# Mutating an antibody Fv against a Bacteroidales thiol:disulfide interchange protein

Target, a thiol:disulfide interchange protein from Bacteroidales: MTQVPEAAELLRRFKEAQANSAGIKISPIKTEKLLKEGTQFPDFTATDLDGRKWSNADVKGKVMVLNIWYTGCSPCRAEMSELSTWKDEMPEVMFFSSTYESAEIARPVIESQKFNWIPLVNNSSFIKYVGNNGYPLTAVIDKNGIIVMVEYGTSASKREALKQKIKSLVTH

Starting Fv, with heavy (HC) and light (LC) chains each numbered sequentially: VH: EVQLQQSGAELVRPGALVKLSCKASGFSFNDPAMHWVKQRPEQGLEWIGRINLYTGDTIYDPKFQGKASITADTSSNTAYLQLSSLTSEDTAVYYCARRSYDLASYELAYWGQGTSVTVSS VL: DIQMTQSPASLSVSVGETVTITCRASENIYSDLAWYQQKQGKSPQLLVYAARNLMDGVPSRFSGSGSGTQYSLKINSLQSEDFGNYYCQHNFPTRGGTFGGGTKLEIK

A model of the two together, with the target as the first chain:
Amino acid sequence: MTQVPEAAELLRRFKEAQANSAGIKISPIKTEKLLKEGTQFPDFTATDLDGRKWSNADVKGKVMVLNIWYTGCSPCRAEMSELSTWKDEMPEVMFFSSTYESAEIARPVIESQKFNWIPLVNNSSFIKYVGNNGYPLTAVIDKNGIIVMVEYGTSASKREALKQKIKSLVTH
Amino acid sequence: EVQLQQSGAELVRPGALVKLSCKASGFSFNDPAMHWVKQRPEQGLEWIGRINLYTGDTIYDPKFQGKASITADTSSNTAYLQLSSLTSEDTAVYYCARRSYDLASYELAYWGQGTSVTVSS
Amino acid sequence: DIQMTQSPASLSVSVGETVTITCRASENIYSDLAWYQQKQGKSPQLLVYAARNLMDGVPSRFSGSGSGTQYSLKINSLQSEDFGNYYCQHNFPTRGGTFGGGTKLEIK
């Protein structure tokens, strides 16, 4: 018996397929579209739920953690309460969540889950970092802007490894 | 630096309507939200709601739904708080406030001087 | 919505004493808590953000602590300028803050 994917995962798949097929004028695929450990995190500008703008300048000299999600991702929602505790434990870290969805779509989930990371919305520019690897994507960026860990999907062991990596960056 | 200048004191009758203003100077282009807070005499602080000065989008505390209407004029960097069907419970000082851009956080670091509203017959 | 219970409602103490003001949240707020000072006739001033971090210019005799549902503001060696009202507030990215009921700190 075949399970039907959640509606938001279907929308994600549709948007990825549409972007790929709509690229009739295909530029050479840049191999650096995915996040690669050991490289500089790309420049960005993004807007949060309240309309506040964020960029690389806001994270300069700080550890940054990025979680890319969408409302239809059950594993994303299931981990949000645990991720919120990381902000309490490591207050000097800049924790961002990001979805391609609008503020109207994302806000009810963030409020119901009490997810306290900085909630970037309407951010389709980060979709390419997920590629075909699925959600959530979690990336850890050190104080020099270097990507030190990229994790796709989530599990208790993956979250433990991410958390230990982040802690190692803030202590030394 | 962000500074918030509020309109002057208001003496109004029950059942009337009042519209207060808050003008931002030194406005941070990156953080468009303006918050409103109520403080009744000798009492604590109550968050009313906030507006995005650029889009006009608002969020209200449920307690103030139907009582308060927050609007903005983006050309003048001014937010407004309109209070309707005034009663003695609306007698208070009303503050506008904004979050600190530098803290990357949600705390209200910048406050206007407050506007006193007195509802009396 | 989150309820914030602040205690005590008032304190009468002498200069040089140490006081602790407490806020309890109805659920875990993950250190998303601010402390404000408000002197008579003045606007509130932010003292502490993210439960523990002092704003620039705030004397080191102030300290914030706590986690989960229980938070405290401690003032060591009170000075005459410390008397006034104190408020905690829970802040959240998508909703406005919920304030505690306040603590009036008076000179004995």
């Amino acid at each position: 018996m075949t399970q039907v994917p959640e509606a938001a995962e279907l929308l994600r798949r549709f948007k990825e397929a549409q972007a790929n097929s709509a690229g009739i004028k295909i530029s050479p695929i840049k191999t650096e579209k995915l996040l690669k450990e050991g490289t500089q995190f790309p420049d960005f500008t993004a807007t949060d739920l309240d309309g506040r703008k964020w960029s690389n300048a806001d994270v300069k000299g700080k550890v940054m953690v990025l979680n890319i999600w969408y409302t239809g991702c059950s594993p994303c929602r299931a981990e949000m309460s645990e991720l919120s505790t990381w902000k309490d434990e490591m207050p000097e870290v800049m924790f961002f969540s990001s979805t391609y969805e609008s503020a109207e779509i994302a806000r009810p989930v963030i409020e119901s889950q009490k997810f306290n990371w900085i909630p970037l919305v309407n951010n389709s520019s980060f979709i390419k970092y997920v590629g075909n690897n699925g959600y959530p994507l979690t990336a850890v960026i050190d104080k020099n802007g270097i990507i030190v860990m990229v994790e796709y999907g989530t599990s208790a062991s993956k979250r433990e490894a991410l958390k230990q990596k982040i802690k190692s960056l803030v202590t030394h | 630096e962000v500074q918030l200048q509020q309109s002057g004191a208001e003496l109004v009758r029950p059942g009337a309507l009042v519209k207060l203003s808050c003008k931002a100077s030194g406005f941070s282009f990156n953080d468009p939200a303006m918050h409103w807070v109520k403080q009744r005499p000798e009492q604590g602080l109550e968050w009313i709601g906030r507006i995005n000065l650029y889009t006009g989008d608002t969020i209200y505390d449920p307690k103030f739904q139907g009582k308060a209407s927050i609007t903005a004029d983006t050309s003048s960097n001014t937010a407004y708080l309109q209070l309707s069907s005034l009663t003695s419970e609306d007698t208070a000082v009303y503050y506008c406030a904004r979050r600190s851009y530098d803290l990357a956080s949600y705390e209200l670091a910048y406050w206007g001087q407050g506007t006193s509203v007195t509802v009396s017959s | 919505d989150i309820q914030m219970t602040q205690s005590p409602a008032s304190l009468s103490v002498s200069v040089g004493e140490t006081v602790t003001i407490t806020c309890r949240a109805s659920e875990n707020i993950y250190s998303d808590l601010a402390w404000y000072q408000q002197k008579q006739g003045k606007s509130p001033q932010l003292l502490v953000y993210a439960a523990r971090n002092l704003m620039d210019g705030v004397p080191s005799r102030f300290s914030g602590s706590g986690s989960g549902t229980q938070y405290s503001l401690k003032i060591n060696s009170l000075q005459s300028e410390d008397f006034g009202n104190y408020y905690c507030q829970h802040n959240f990215p998508t909703r406005g803050g919920t304030f505690g009921g306040g603590t009036k700190l008076e000179i004995k």

Every structure and binding effect described here is a computational prediction, not a measurement.

## HC S105->R

HC S105, in CDR-H3, only grazes target R52. What does a long, positively charged arginine do here?

Result: Predicted affinity increases, and this mutant becomes the parent sequence. The HC R105 backbone hydrogen-bonds to target R52, while HC N30 stops packing against target K53. The new bond may outweigh both that loss and the arginine's closeness to the like charge of target K87.

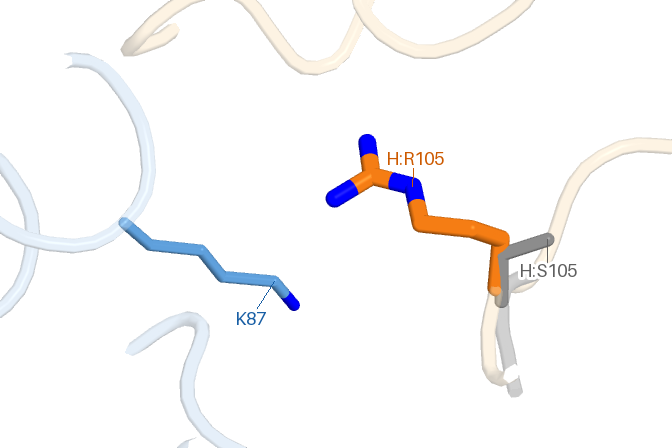
HC S105->R beside target K87, with the old side chain gray, the new one orange and target residues blue. These views use one predicted model apiece and draw its polar contacts as dashes; the text counts only contacts that most of the models share.

## LC S31->A

LC S31, in CDR-L1, lies against target D88 and hydrogen-bonds to it. What happens when alanine removes its hydroxyl?

Result: The mutant ranks worse and is set aside. No reliable binding pose emerges, suggesting that the hydrogen bond matters in this parent sequence.

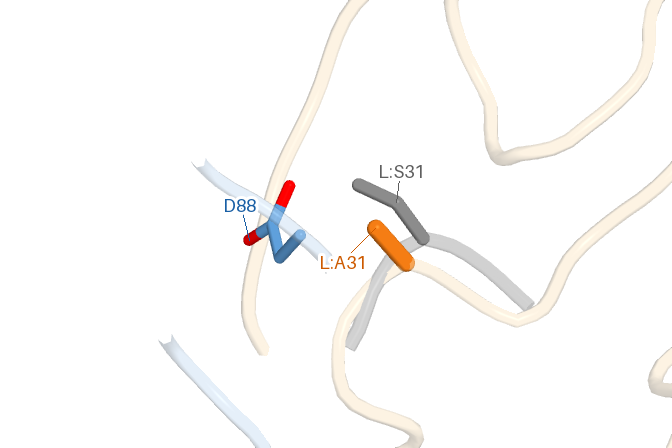
LC S31->A next to target D88.

## HC E107->A

HC E107, in CDR-H3, makes no lasting contact with the target. How does trimming it to alanine affect the model?

Result: The modelled interface deteriorates sharply, leaving no dependable pose. Direct contacts do not explain this; the glutamate may help shape the loop or balance its positive charges.

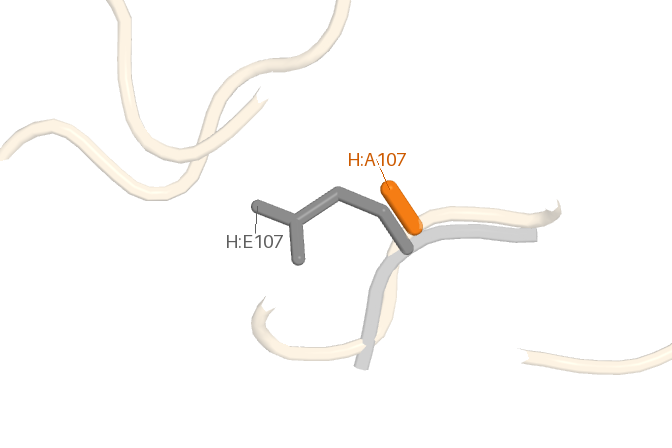
HC E107->A overlaid on the parent pose, with no target residue close enough to draw.

## HC P32->L

HC P32, in CDR-H1, rests against target G51. How does a larger, more flexible leucine compare?

Result: It is far inferior by the score, and the Fv cannot be placed with confidence. Proline's compact ring probably sets the loop shape and fits closely against the target backbone.

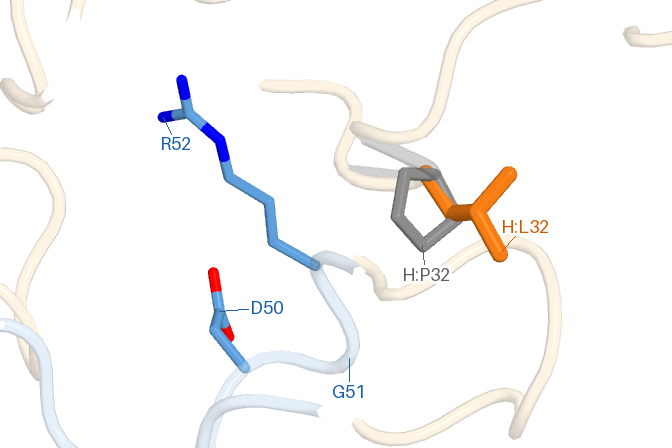
HC P32->L overlaid on the parent pose, near target D50, G51 and R52.

## LC D32->N

LC D32, in CDR-L1, packs against target N116 and hydrogen-bonds to it. What follows when asparagine keeps the shape but removes the charge?

Result: Predicted affinity decreases greatly, and the pose becomes uncertain. The site may need a carboxylate, either to accept the hydrogen bond or to complement target K87, its salt-bridge partner in the starting design.

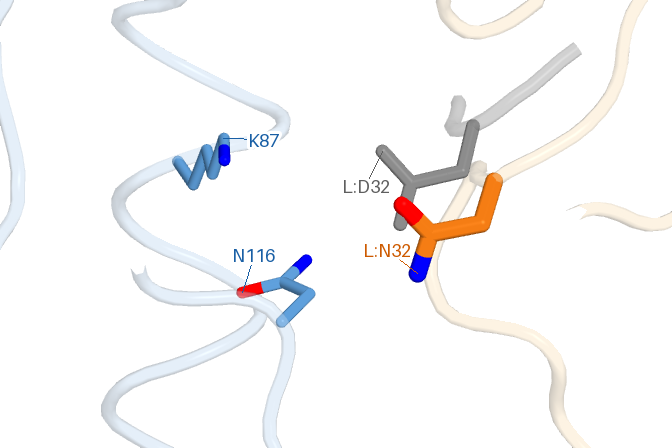
LC D32->N with target K87 and N116.

## LC F92->Y

LC F92, in CDR-L3, nestles among target I110, E111, K114, F115 and N116. What does adding a hydroxyl to its ring do?

Result: This mutant is expected to be a much weaker binder, and it has no convincing pose. The patch may offer neither room nor a hydrogen-bond partner for the hydroxyl.

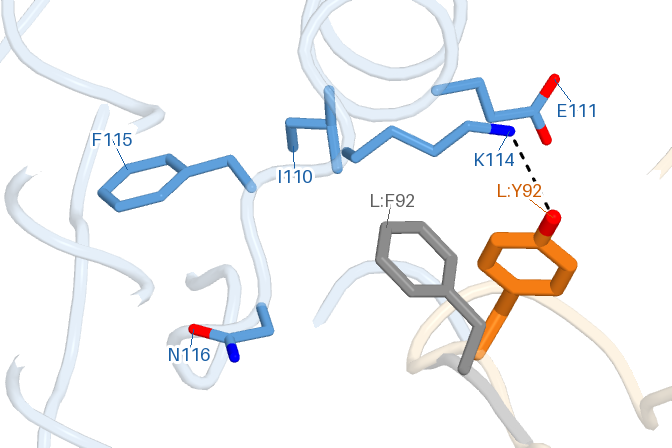
LC F92->Y among target I110, E111, K114, F115 and N116.

## HC Y101->M, LC S31->T and LC F92->I

HC Y101, in CDR-H3, packs against target R52 and bonds to it through the backbone. LC S31 hydrogen-bonds to target D88, and LC F92 covers the patch around target F115. How do two nonaromatic replacements and a branched threonine fare together?

Result: They rank far worse, with no trustworthy pose. Losing the LC F92 ring is a plausible cause, but the three effects cannot be separated.

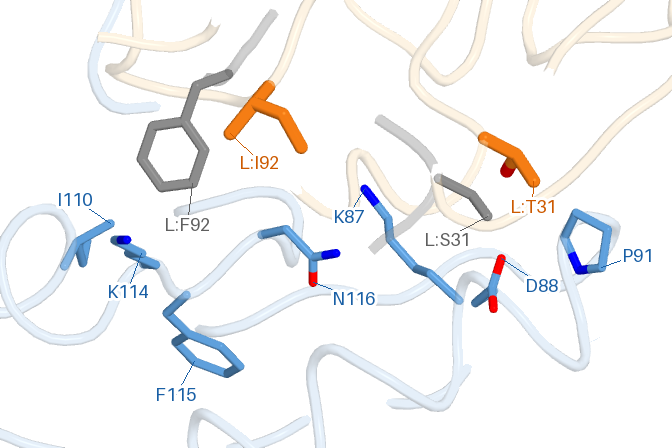
LC F92->I and LC S31->T with target K87, D88, P91, I110, K114, F115 and N116.

## HC F29->E, HC D31->V and HC Y106->A

In CDR-H1, HC F29 has no stable target contact, while HC D31 forms a salt bridge with target R52. HC Y106, in CDR-H3, brushes target D48, K87, I118 and P119. What comes of replacing all three?

Result: The modelled interface deteriorates severely, and no pose is well defined. A lost salt bridge, a gap left by tyrosine and a charge at a normally buried phenylalanine position could each contribute.

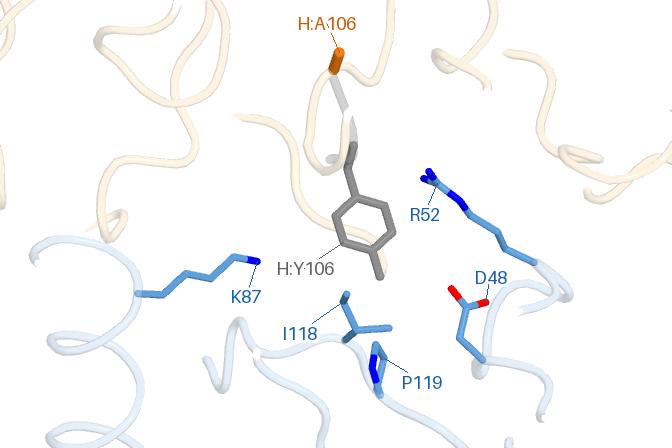
HC Y106->A overlaid on the parent pose, near target D48, R52, K87, I118 and P119.

## HC T55->N, LC P93->V and LC G96->P

LC P93, in CDR-L3, sits against target N116 and P119. Neither LC G96 in the same loop nor HC T55 in CDR-H2 touches the target consistently. What is the effect of relocating the loop's proline alongside a polar HC swap?

Result: The mutant is superior by the score, and all three mutations enter the parent sequence. LC V93 keeps the same partners, the other two residues still make no steady contact, and HC N30 regains its packing against target K53. CDR-L3 may adopt a more suitable shape, but no single mutation can take the credit.

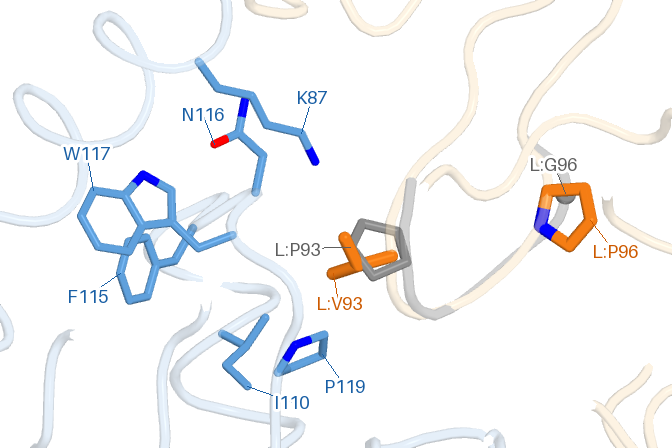
LC P93->V and LC G96->P with target K87, I110, F115, N116, W117 and P119.

## LC S31->A in the updated parent sequence

LC S31 still touches target D88 and hydrogen-bonds to it. How does alanine fare in this background?

Result: This time predicted affinity increases, and the mutation is kept. LC A31 packs against target D88 without the hydrogen bond. The three intervening mutations may seat the light chain so that a methyl group suffices, although the contacts do not explain the reversal.

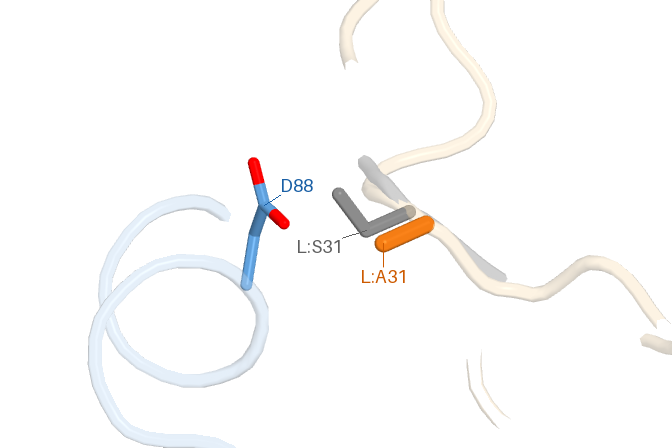
LC S31->A beside target D88.

## LC E27->D

LC E27, in CDR-L1, forms a salt bridge with target K114. Does shortening it by one methylene matter?

Result: The ranking is essentially unchanged, so the parent sequence keeps glutamate. Aspartate preserves the salt bridge and also packs against target K114, whose flexible side chain can probably reach either acid.

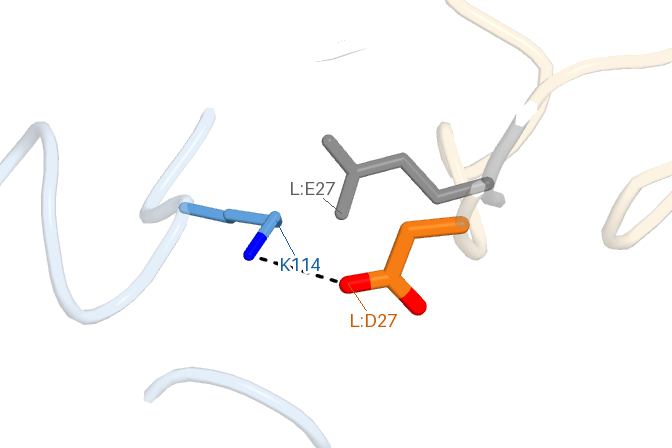
LC E27->D with target K114.

## HC D31->T, HC R105->P and HC Y106->K

HC D31 now lies against target R52, HC R105 is near target K87, and HC Y106 hydrogen-bonds to target D48. What do threonine, proline and lysine do in their places?

Result: A much weaker binder is expected, and the model settles on no reliable pose. Proline may distort CDR-H3, and lysine cannot reproduce tyrosine's shape, but neither is tested apart from the loss of the HC D31 charge.

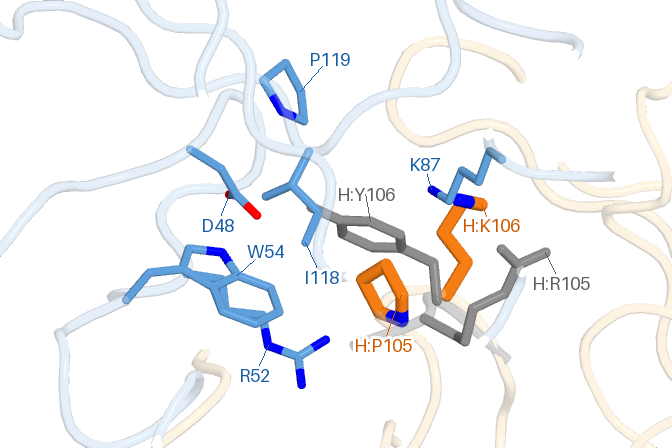
HC Y106->K and HC R105->P overlaid on the parent pose, near target D48, R52, W54, K87, I118 and P119.

## HC Y101->W

The backbone of HC Y101 hydrogen-bonds to target R52. How does a larger aromatic side chain affect this site?

Result: Predicted affinity decreases. HC W101 loses the bond and only skims target R52, perhaps because accommodating the indole moves the backbone. Even a backbone contact can depend on the side chain.

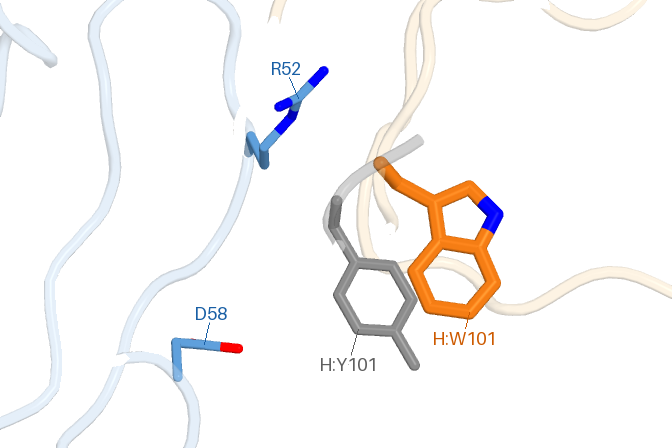
HC Y101->W with target R52 and D58.

## HC S100->Q, HC Y101->Q and LC V93->H

HC S100 and HC Y101 both make backbone hydrogen bonds to target R52, while LC V93 contacts target N116 and P119. How do two glutamines and a histidine compare?

Result: The combination is far inferior by the score. HC Q101 keeps its bond and LC H93 its packing partners, but HC Q100 makes only glancing contact with target R52. That lost bond is a likely contributor, though no mutation is isolated.

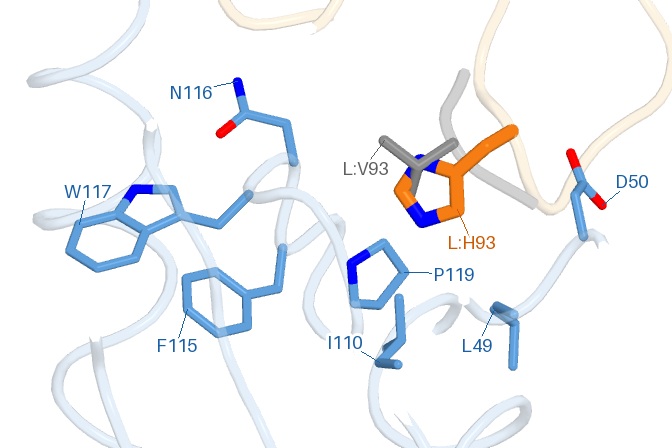
LC V93->H with target L49, D50, I110, F115, N116, W117 and P119.

## LC M55->L

LC M55, in CDR-L2, has no persistent target contact. What does a branched leucine of similar size change?

Result: The mutant ranks worse. Leucine makes no steady contact either, so the interface offers no explanation; packing within the Fv may be involved.

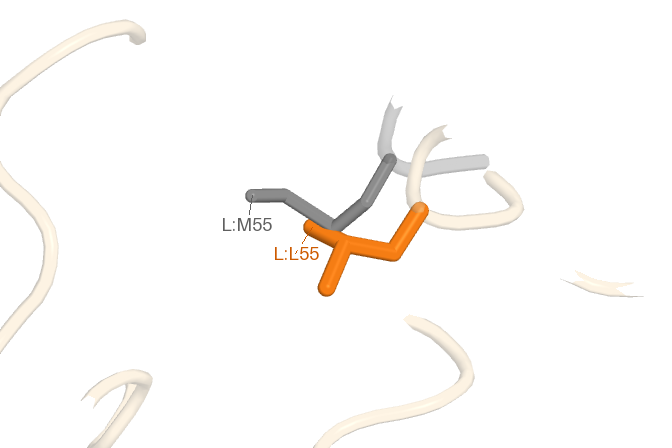
LC M55->L, with no target residue near enough to show.

## HC P32->G, HC I59->V and LC R52->F

HC P32 packs against target G51 and R52, and HC I59, in CDR-H2, grazes target R107. LC R52, in CDR-L2, forms a salt bridge with target D88. What happens when the first two shrink and the third becomes aromatic?

Result: The modelled interface deteriorates greatly, and the pose shifts. HC G32 gains a backbone hydrogen bond with target G51, but HC V59 loses touch with the target and LC F52 hardly reaches target D88. The backbone bonds from HC N30 to target K53, and from HC S100 and HC Y101 to target R52, disappear. A looser CDR-H1 and the missing salt bridge may together let the Fv slip.

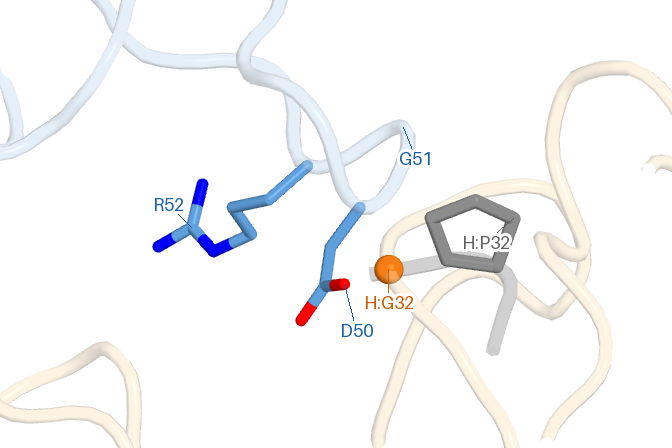
HC P32->G with target D50, G51 and R52.

## The design with HC T55->N, HC S105->R, LC S31->A, LC P93->V and LC G96->P

The best design overall: VH: EVQLQQSGAELVRPGALVKLSCKASGFSFNDPAMHWVKQRPEQGLEWIGRINLYNGDTIYDPKFQGKASITADTSSNTAYLQLSSLTSEDTAVYYCARRSYDLARYELAYWGQGTSVTVSS VL: DIQMTQSPASLSVSVGETVTITCRASENIYADLAWYQQKQGKSPQLLVYAARNLMDGVPSRFSGSGSGTQYSLKINSLQSEDFGNYYCQHNFVTRPGTFGGGTKLEIK

It ranks far better than the starting Fv, and its interface is predicted with moderate confidence.

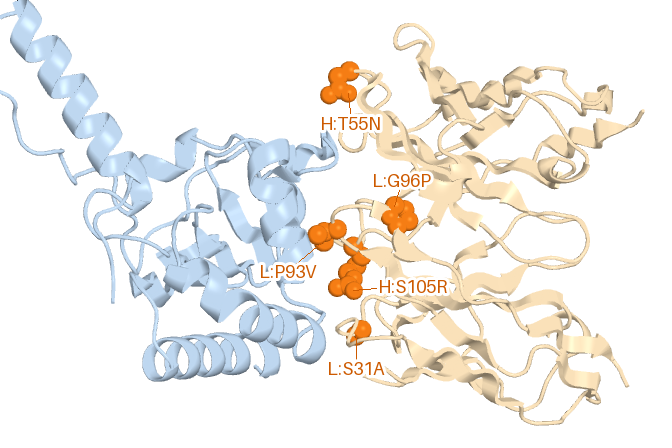
The whole complex, with the target pale blue, the binder pale orange and side chains that differ from the start as orange spheres.

## What the predictions favor against this target

The heavy chain reads the target stretch from D48 to K53. The predictions favor keeping the backbone hydrogen bonds of HC N30, S100 and Y101, with a compact proline at HC 32. Arginines at HC 50 and 99 pair with target D50, though neither is varied, and HC Y106 bonds to target D48. Arginine is preferred to serine at HC 105, although its initial backbone bond does not persist in the final model.

On the light chain, the models favor phenylalanine at LC 92 against the patch around target F115, and aspartate at LC 32 beside target N116. Either acid at LC 27 serves target K114, while LC R52 supplies a positive partner for target D88. LC V93 packs against target N116 and P119, and LC T94 bonds to target E111. Alanine at LC 31 is favored only in the background carrying HC N55, LC V93 and LC P96.

The predictions argue against leucine at HC 32, tryptophan at HC 101, tyrosine at LC 92 and asparagine at LC 32. They also favor retaining HC E107 and LC M55, even though neither steadily touches the target.